The surface this binder covered in its modelled complex was an acidic one: a helix rich in glutamates, flanked by a strand with small and nonpolar residues and by loops that offered an exposed phenylalanine. It belonged to a 2Fe-2S ferredoxin-type domain-containing protein from Verrucomicrobiota; domains of this family typically hold an iron-sulfur cluster and pass electrons. The binder was a nanobody. Structures and outcomes alike were computed, and nothing here was measured in a laboratory.

Target sequence: MCLGGHAEDWDSSCRQVGRGRFDNLRMAKITILPAQATAEVPDGENLIEAGEAAGVEMEAGCFNCSCGTCVAEVVSGMENITEPTPEELDVLDQWNKDPEKFRLTCCNKILHGEVVLRAGH
Starting binder sequence: QVQLQESGGGLVQPGGSLRLSCAASGFTISDYYMRWYRQAPGEEREFVAFIFPRIDATNYADSVKGRFTISRDNGKNTLYLQMNSLKPEDTAVYFCVASRRYRGSSWGQGTQVTVSS

Computed backbone of the complex, before any changes:
């Protein structure tokens, strides 16, 4: 049996550290406003791909936290999103966006639970 | 590199069925986020269905749930859209779309589906 590794996330022969089989059954929920589009996505999914899974064509330019094109308002669920890096904070500041309300979707993930984003600037 | 070729569109009567195919080359389809969009004349394109890489989790637009099924065949490197109980409102050009995390999307050329009596 897997070492369980890691608790539930690792074992050499399951390698696949990805015990992911059971972990892949844990799903978060994304909602994109104003479209009211929703999807269940695996925990840890990137916010752009989560929005695409909900059926929204998400805006992204660089995918590396540098251009700001992907900025979105987080209507709820900020605690369920990865924490901002200094690079993200600098980009948000350049666009006059409050990181308590806005995040760059291209370089952040929905970790679990629910997140509601408003697509657009 | 990433090449997508849709086929299987055509004229069908209301209530009928079609299966669209999207043959992929230049990449392994199961490693990509795959989806279908459609666009009717004079309208913005509309999401239809999505399937995650490597797992069989899917999502559908409300207007097609229960009637359409997205799937893939990894041996043929092909994405499918099974469309049942077709309605005139389903008339559109259907596009296969592929992306990888952290990269933009690639679109096929589209295949026309016309539902008319």
């Amino acid at each position: 049996m897997c070492l369980g590794g890691h608790a539930e996330d690792w074992d050499s022969s399951c390698r696949q550290v990805g015990r992911g089989r059971f972990d892949n059954l844990r799903m978060a929920k994304i909602t994109i406003l104003p479209a009211q589009a929703t999807a269940e996505v695996p925990d840890g999914e990137n916010l752009i791909e989560a929005g695409e899974a909900a059926g929204v064509e998400m805006e992204a330019g660089c995918f590396n936290c540098s251009c700001g094109t992907c900025v979105a308002e987080v209507v709820s669920g900020m605690e369920n999103i990865t924490e901002p890096t200094p690079e993200e904070l600098d980009v948000l500041d350049q666009w006059n966006k409050d990181p308590e309300k806005f995040r760059l979707t291209c370089c952040n993930k929905i970790l679990h639970g629910e997140v509601v984003l408003r697509a657009g600037h | 590199q990433v090449q997508l070729q849709e086929s299987g569109g055509g004229l069908v009567q209301p209530g009928g069925s079609l299966r669209l195919s999207c043959a992929a080359s230049g990449f392994t389809i199961s490693d990509y986020y795959m989806r279908w969009y459609r666009q009717a004349p004079g309208e913005e394109r509309e999401f239809v269905a999505f399937i995650f890489p490597r797992i069989d989790a899917t999502n559908y637009a409300d207007s097609v749930k229960g009637r359409f099924t997205i799937s893939r065949d990894n041996g043929k490197n092909t994405l499918y859209l099974q469309m049942n109980s077709l309605k005139p409102e389903d008339t559109a050009v259907y596009f296969c779309v592929a992306s990888r995390r952290y990269r933009g999307s690639s679109w096929g050329q589209g295949t026309q589906v016309t539902v008319s009596s």

Residues were numbered sequentially along each chain, not by an antibody scheme. In the starting model, the binder's R35 (CDR1) and R45 (framework) formed salt bridges with the target's E52 and E57, and R101 (CDR3) formed one with E45. Y33 (CDR1) hydrogen-bonded to E45 and lay against E49. From CDR2, F50 packed against E52 and A53, F52 covered V41, P42, E45 and A53, and the N59 side chain hydrogen-bonded to the backbone of T38 and A53. Y102 (CDR3) rested on F63, while the framework residues Y37 and F47 met E57 and G55.

Predicted affinity for the Y102L/G104P variant went up. Both swaps sat in CDR3 near the target's F63. Y102 had packed there; L102 did too, and added N46 and a backbone hydrogen bond to E49. G104 had only grazed F63, whereas P104 packed against it. Extra nonpolar surface around F63 may have helped, though the swaps were not separated. Both were carried forward.

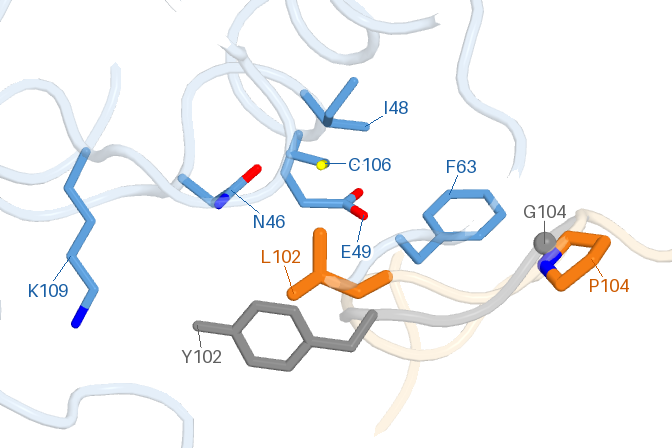
Close-up of Y102L/G104P, with the old side chains gray, the new ones orange and target residues, including N46, E49 and F63, blue. Each close-up shows one of several predicted models, with close polar atoms joined by dashes; the text goes by what most predictions agree on, which may be fewer bonds.

F52D/R54Y vs. the best design so far: far weaker, by prediction. Both positions were in CDR2. F52 had covered V41, P42, E45 and A53, while R54 had only brushed W10. The model could not place the variant reliably, so its new contacts were unknown. A plausible reason is that aspartate, small and negative, suited neither the nonpolar patch nor neighboring E45. Neither swap was kept.

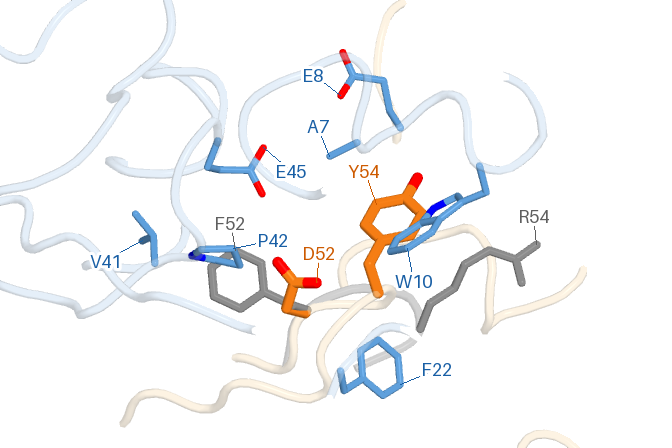
Close-up of F52D/R54Y, the variant laid onto the earlier design's pose, with target residues including W10, V41, P42 and E45.

Here's what R54G, alone in CDR2, did to this binder: it lowered predicted affinity. Arginine had touched the target's W10 only lightly, and glycine, with no side chain to offer, touched nothing steadily. So slight a contact hardly accounts for the loss, and the model gave no clearer reason. R54 stayed.

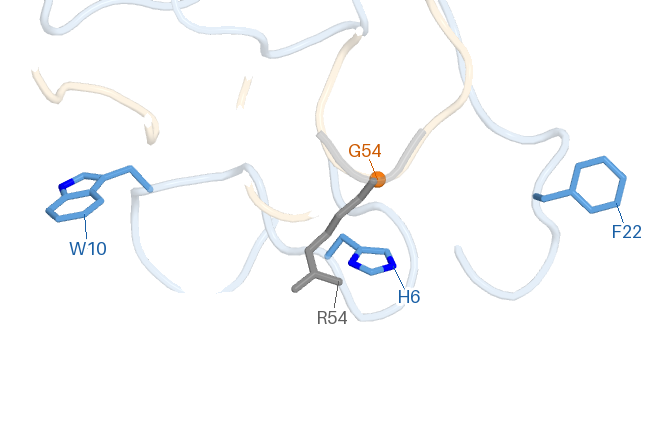
Close-up of R54G, with target residues H6, W10 and F22.

The S30D variant's affinity for the target was estimated to be higher than that of the best design so far. Position 30, in CDR1, had no steady contact with the target as serine and gained none as aspartate. The contacts therefore did not explain the gain, and a negative charge was no obvious match for an acidic target. D30 was carried forward all the same.

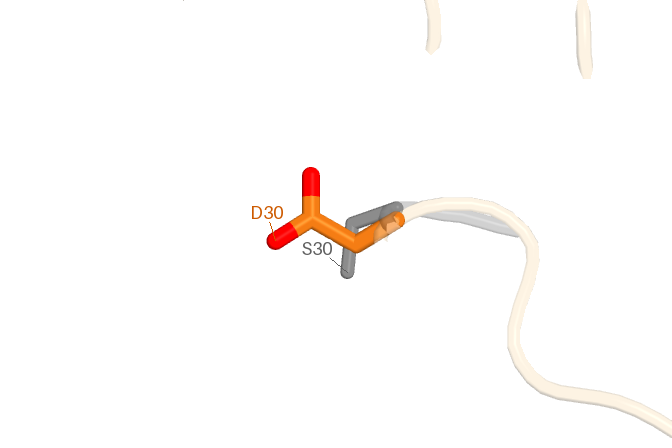
Close-up of S30D, where no target residue is close enough to be drawn.

Predicted affinity for the R100S/L102Y variant went down. In CDR3, position 100 merely skimmed E49 before and after. Y102, the starting residue restored, kept F63 but lost N46 and the backbone hydrogen bond to E49. Elsewhere, N59 lost its bond to the T38 backbone, P104 came away from F63, and R101 drew near the target's K109. Those two positive charges would be expected to repel, which may be part of the cost. Neither swap was kept.

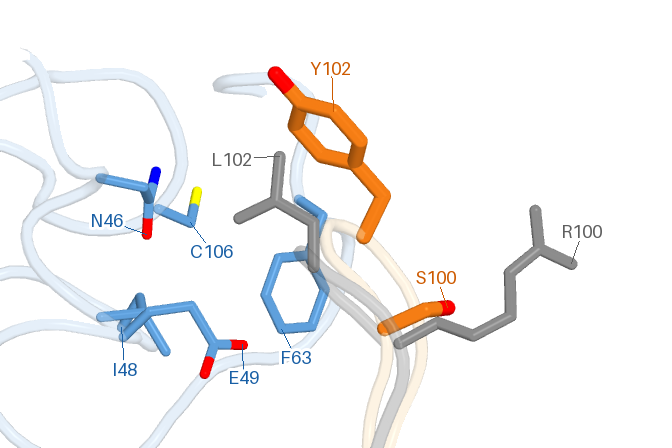
Close-up of R100S/L102Y, with target residues including N46, E49, F63 and C106.

N59V/L102I vs. the best design so far: far weaker, by prediction. N59, in CDR2, had hydrogen-bonded through its side chain to the backbone of T38 and A53 and packed against A39. L102, in CDR3, had held N46, F63 and the backbone bond to E49. No trustworthy placement came out for the variant. Valine cannot make asparagine's side-chain hydrogen bonds, a likely contributor, but the share owed to isoleucine stayed open. N59 and L102 remained.

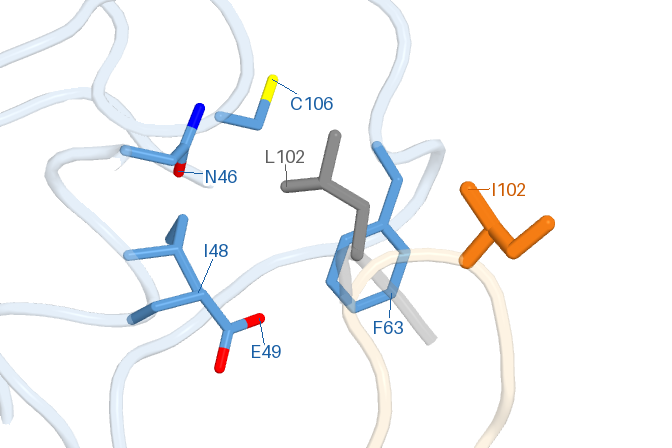
Close-up of L102I, the variant laid onto the earlier design's pose, with target residues including N46, E49 and F63.

Here's what I55V/D56V did to this binder: it lowered predicted affinity. In CDR2, I55 had packed against the target's F22 and D56 had grazed it. Neither valine held a steady contact, and the whole modelled pose shifted. Valine is shorter than isoleucine, which may have weakened the hold on F22, although the shift blurs any residue-by-residue reading. Both original residues stayed.

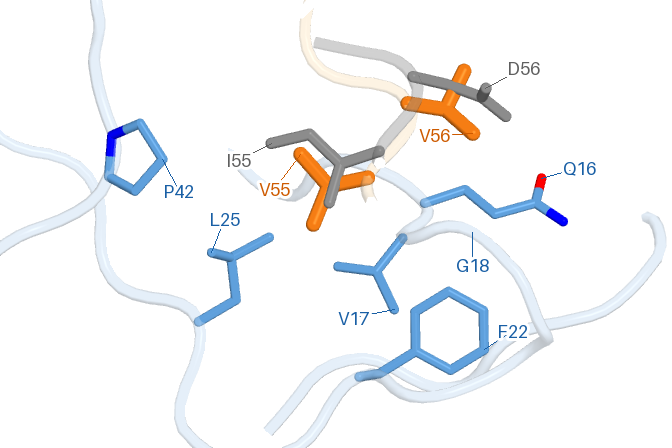
Close-up of I55V/D56V, with target residues including F22, L25 and P42.

The A57V/R100E variant's affinity for the target was estimated to be higher than that of the best design so far. A57, in CDR2, had just brushed M27; V57 packed against it. In CDR3, E100 skimmed E49 much as R100 had. The larger nonpolar side chain beside M27 offers a reasonable explanation, while the contacts gave none for a glutamate near a glutamate. The pair was carried forward together, its credit unassigned.

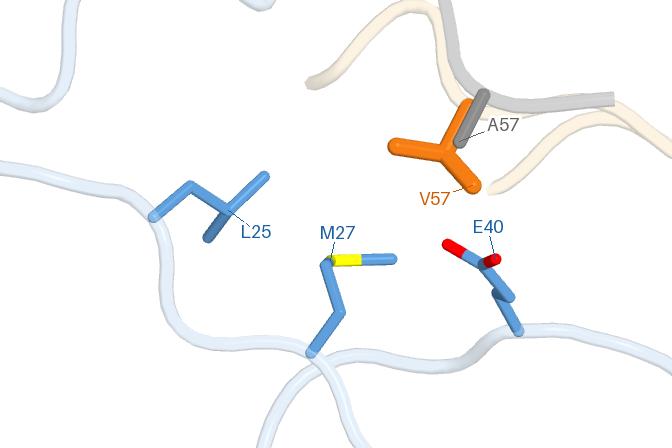
Close-up of A57V, with target residues L25, M27 and E40.

Predicted affinity for the F50M/R103L variant went down sharply. In CDR2, M50 kept A53 but lost F50's packing against E52. In CDR3, R103's faint touch on F63 disappeared with leucine. R35 moved its salt bridge from E52 to E49, and Y33 and Y37 lost their packing on E45 and E57. New contacts from F47 to A54 and from N59 to the E40 backbone did not make up for this. Methionine lacks phenylalanine's broad aromatic ring, which may have mattered. F50 and R103 stayed.

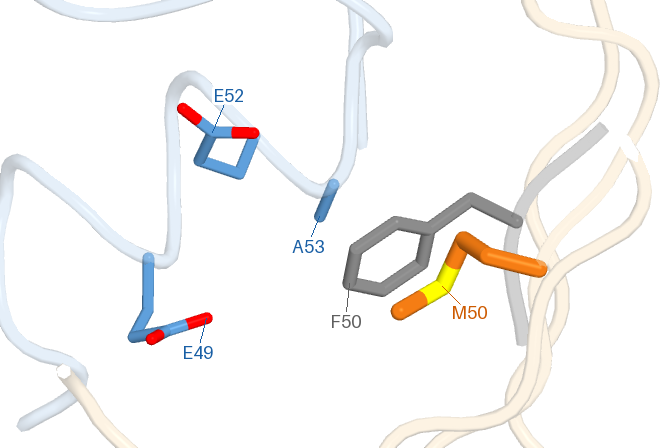
Close-up of F50M, with target residues E49, E52 and A53.

Y33G/V57A vs. the best design so far: far weaker, by prediction. In CDR1, Y33 had hydrogen-bonded to E45 and packed against E45 and E49; G33 kept only a backbone hydrogen bond to E49. In CDR2, A57, the starting residue, lost M27. The pose shifted: R35 packed against E52 and S99 engaged E49, but N59 lost T38 and A39, and L102 lost N46. Removing tyrosine's large polar, aromatic side chain probably cost much, though V57A came with it. Neither swap was kept.

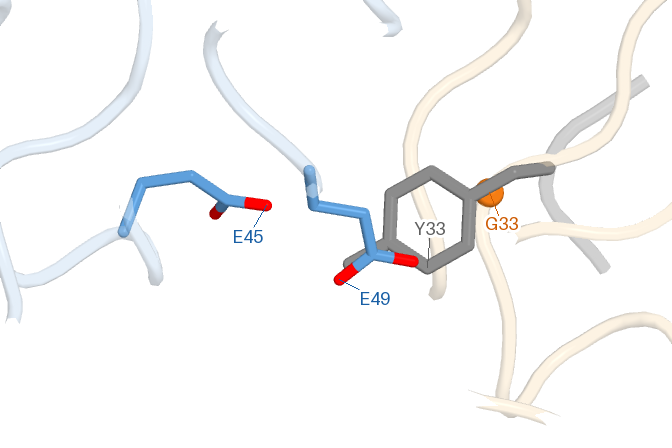
Close-up of Y33G, with target residues E45 and E49.

Here's what E100D/P104G did to this binder: it lowered predicted affinity by a wide margin. Both swaps were in CDR3. D100 skimmed E49 just as E100 had, but G104, the starting residue, no longer reached F63. L102 also lost N46 and its backbone bond to E49, and R45 stopped packing against E57, while R35 gained a salt bridge with E49. The missing nonpolar surface of proline may be one reason. E100 and P104 stayed.

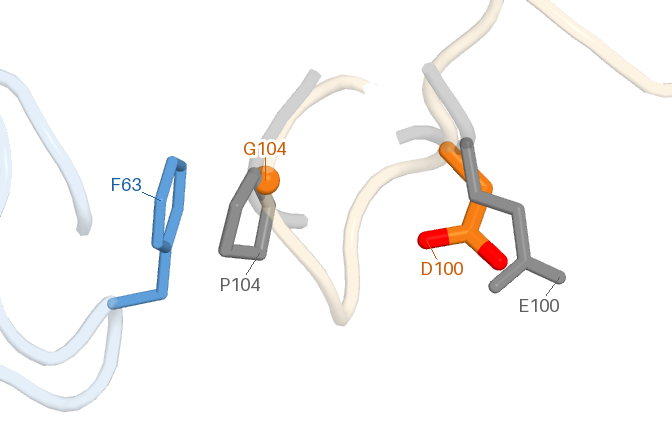
Close-up of E100D/P104G, with target residue F63.

The I55V/P104E variant's affinity for the target was estimated to be lower than that of the best design so far. In CDR2, I55 had lightly touched L25 and P42 in this model, and V55 packed against F22 instead. In CDR3, E104 lost P104's contact with F63. R101 gained a salt bridge with E45, but R45 lost its packing on E57. A charged side chain is a poor stand-in for a nonpolar one beside phenylalanine, a likely factor here. Both swaps were dropped.

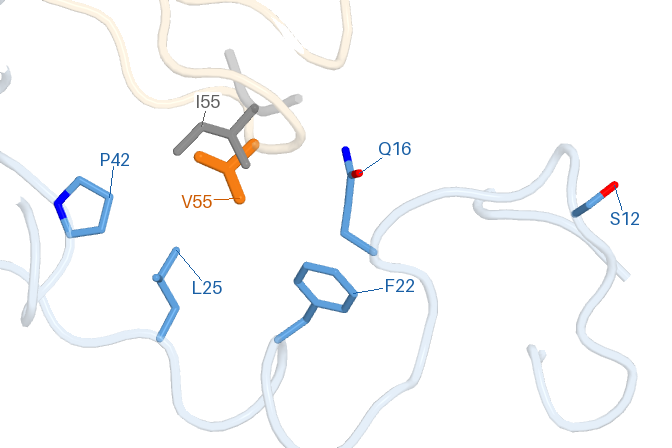
Close-up of I55V, with target residues including F22, L25 and P42.

Predicted affinity for the N59S/L102R variant went down sharply. In CDR2, S59 still hydrogen-bonded to the A53 backbone but lost T38 and A39. In CDR3, R102 kept its backbone bond to E49 and its packing on F63, and its side chain bonded to the backbone of F63 and C106; packing against N46 and C106 was lost. The pose shifted too. Serine is smaller than asparagine, which may explain its lost contacts. The added hydrogen bonds did not rescue the prediction, and N59 and L102 stayed.

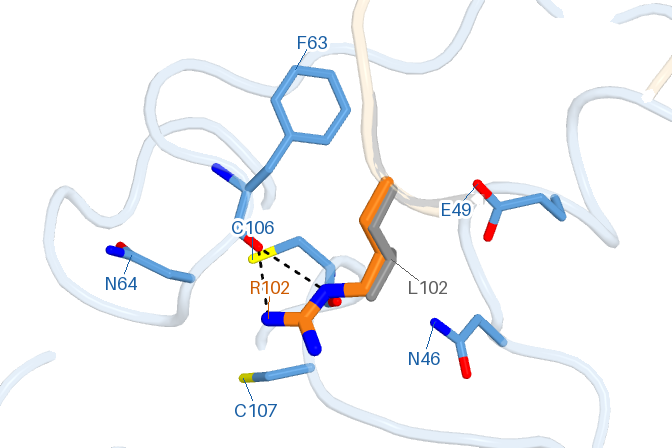
Close-up of L102R, with target residues including N46, E49, F63 and C106.

F50D/R103F vs. the best design so far: far weaker, by prediction. F50, in CDR2, had packed against E52 and A53, and R103, in CDR3, had just touched F63. The variant's modelled position was too uncertain to read contacts from. Aspartate would have put a negative charge near E52 in place of a large aromatic ring, a plausible source of trouble, but the part played by F103 was unresolved. Neither swap was kept.

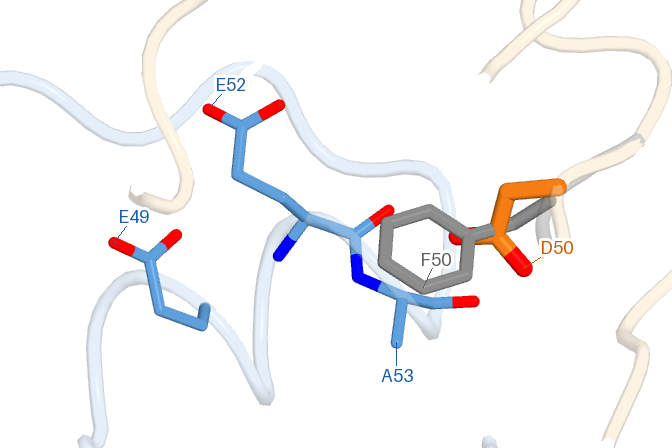
Close-up of F50D, the variant laid onto the earlier design's pose, with target residues E49, E52 and A53.

Here's what Y33F/L102Y did to this binder: it lowered predicted affinity. In CDR1, F33 still packed against E49 but lost both the hydrogen bond to E45 and the packing there. In CDR3, Y102 kept N46 and the backbone bond to E49 but lost F63 and C106. R101 gained a salt bridge with E45 and packing on E49, without offsetting the drop. Phenylalanine lacks tyrosine's hydroxyl, which fits the lost hydrogen bond. Y33 and L102 stayed.

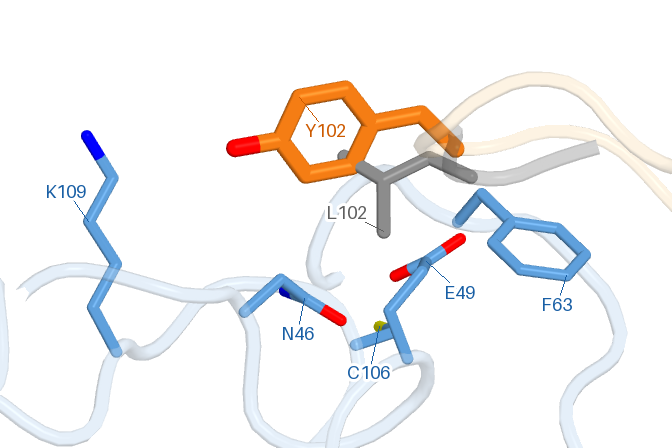
Close-up of L102Y, with target residues including N46, E49, F63 and C106.

The D30Y/R103V variant's affinity for the target was estimated to be far lower than that of the best design so far. In CDR1, position 30 had no steady contact with either residue. In CDR3, V103 lost R103's light touch on F63. These contacts were too slight to explain so large a drop. D30 and R103 stayed.

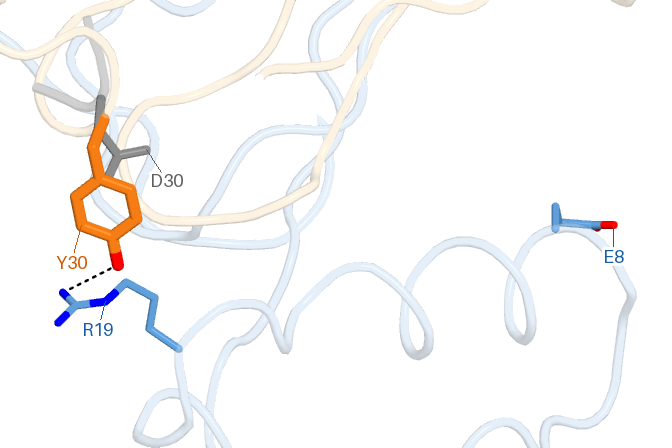
Close-up of D30Y, with target residues E8 and R19.

The overall best was therefore the design carrying S30D/A57V/R100E/Y102L/G104P, predicted to bind far more strongly than the starting one, with a confidently modelled interface.

Final binder sequence: QVQLQESGGGLVQPGGSLRLSCAASGFTIDDYYMRWYRQAPGEEREFVAFIFPRIDVTNYADSVKGRFTISRDNGKNTLYLQMNSLKPEDTAVYFCVASERLRPSSWGQGTQVTVSS

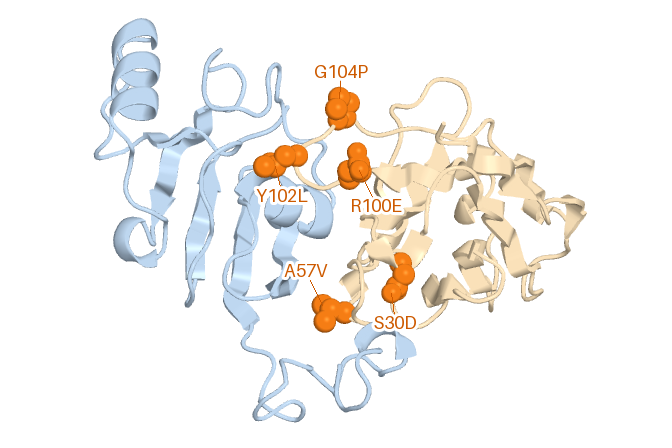
The whole final complex, with the target pale blue, the binder pale orange and the side chains that differ from the start shown as orange spheres.

Taken together, the predictions favored a nonpolar CDR3 tip against F63: leucine at 102 and proline at 104. Tyrosine, isoleucine and arginine at 102, and glycine and glutamate at 104, all appeared in weaker variants, though always with a second swap. In CDR2, they favored large aromatics at 50 and 52, valine at 57 to meet M27, and asparagine at 59 to reach the target's backbone. In CDR1, tyrosine at 33 was favored over phenylalanine and glycine. Those comparisons also came in pairs, so each preference is likely rather than proven.

The arginines at 35, 45 and 101 offered positive charge to the target's glutamates, and keeping them seems sensible, although they were never varied. Arginine at 54 was favored over glycine in a single-swap comparison, and arginine at 103 over leucine, phenylalanine and valine in paired ones, despite faint contacts. Aspartate at 30 was favored for reasons the contacts did not show.

What to avoid, on these predictions, is aspartate in place of the phenylalanines at 50 and 52, and trimming or charging the side chains that meet F63. Negative charge was not ruled out everywhere, since D30 and E100 both arrived in improved designs.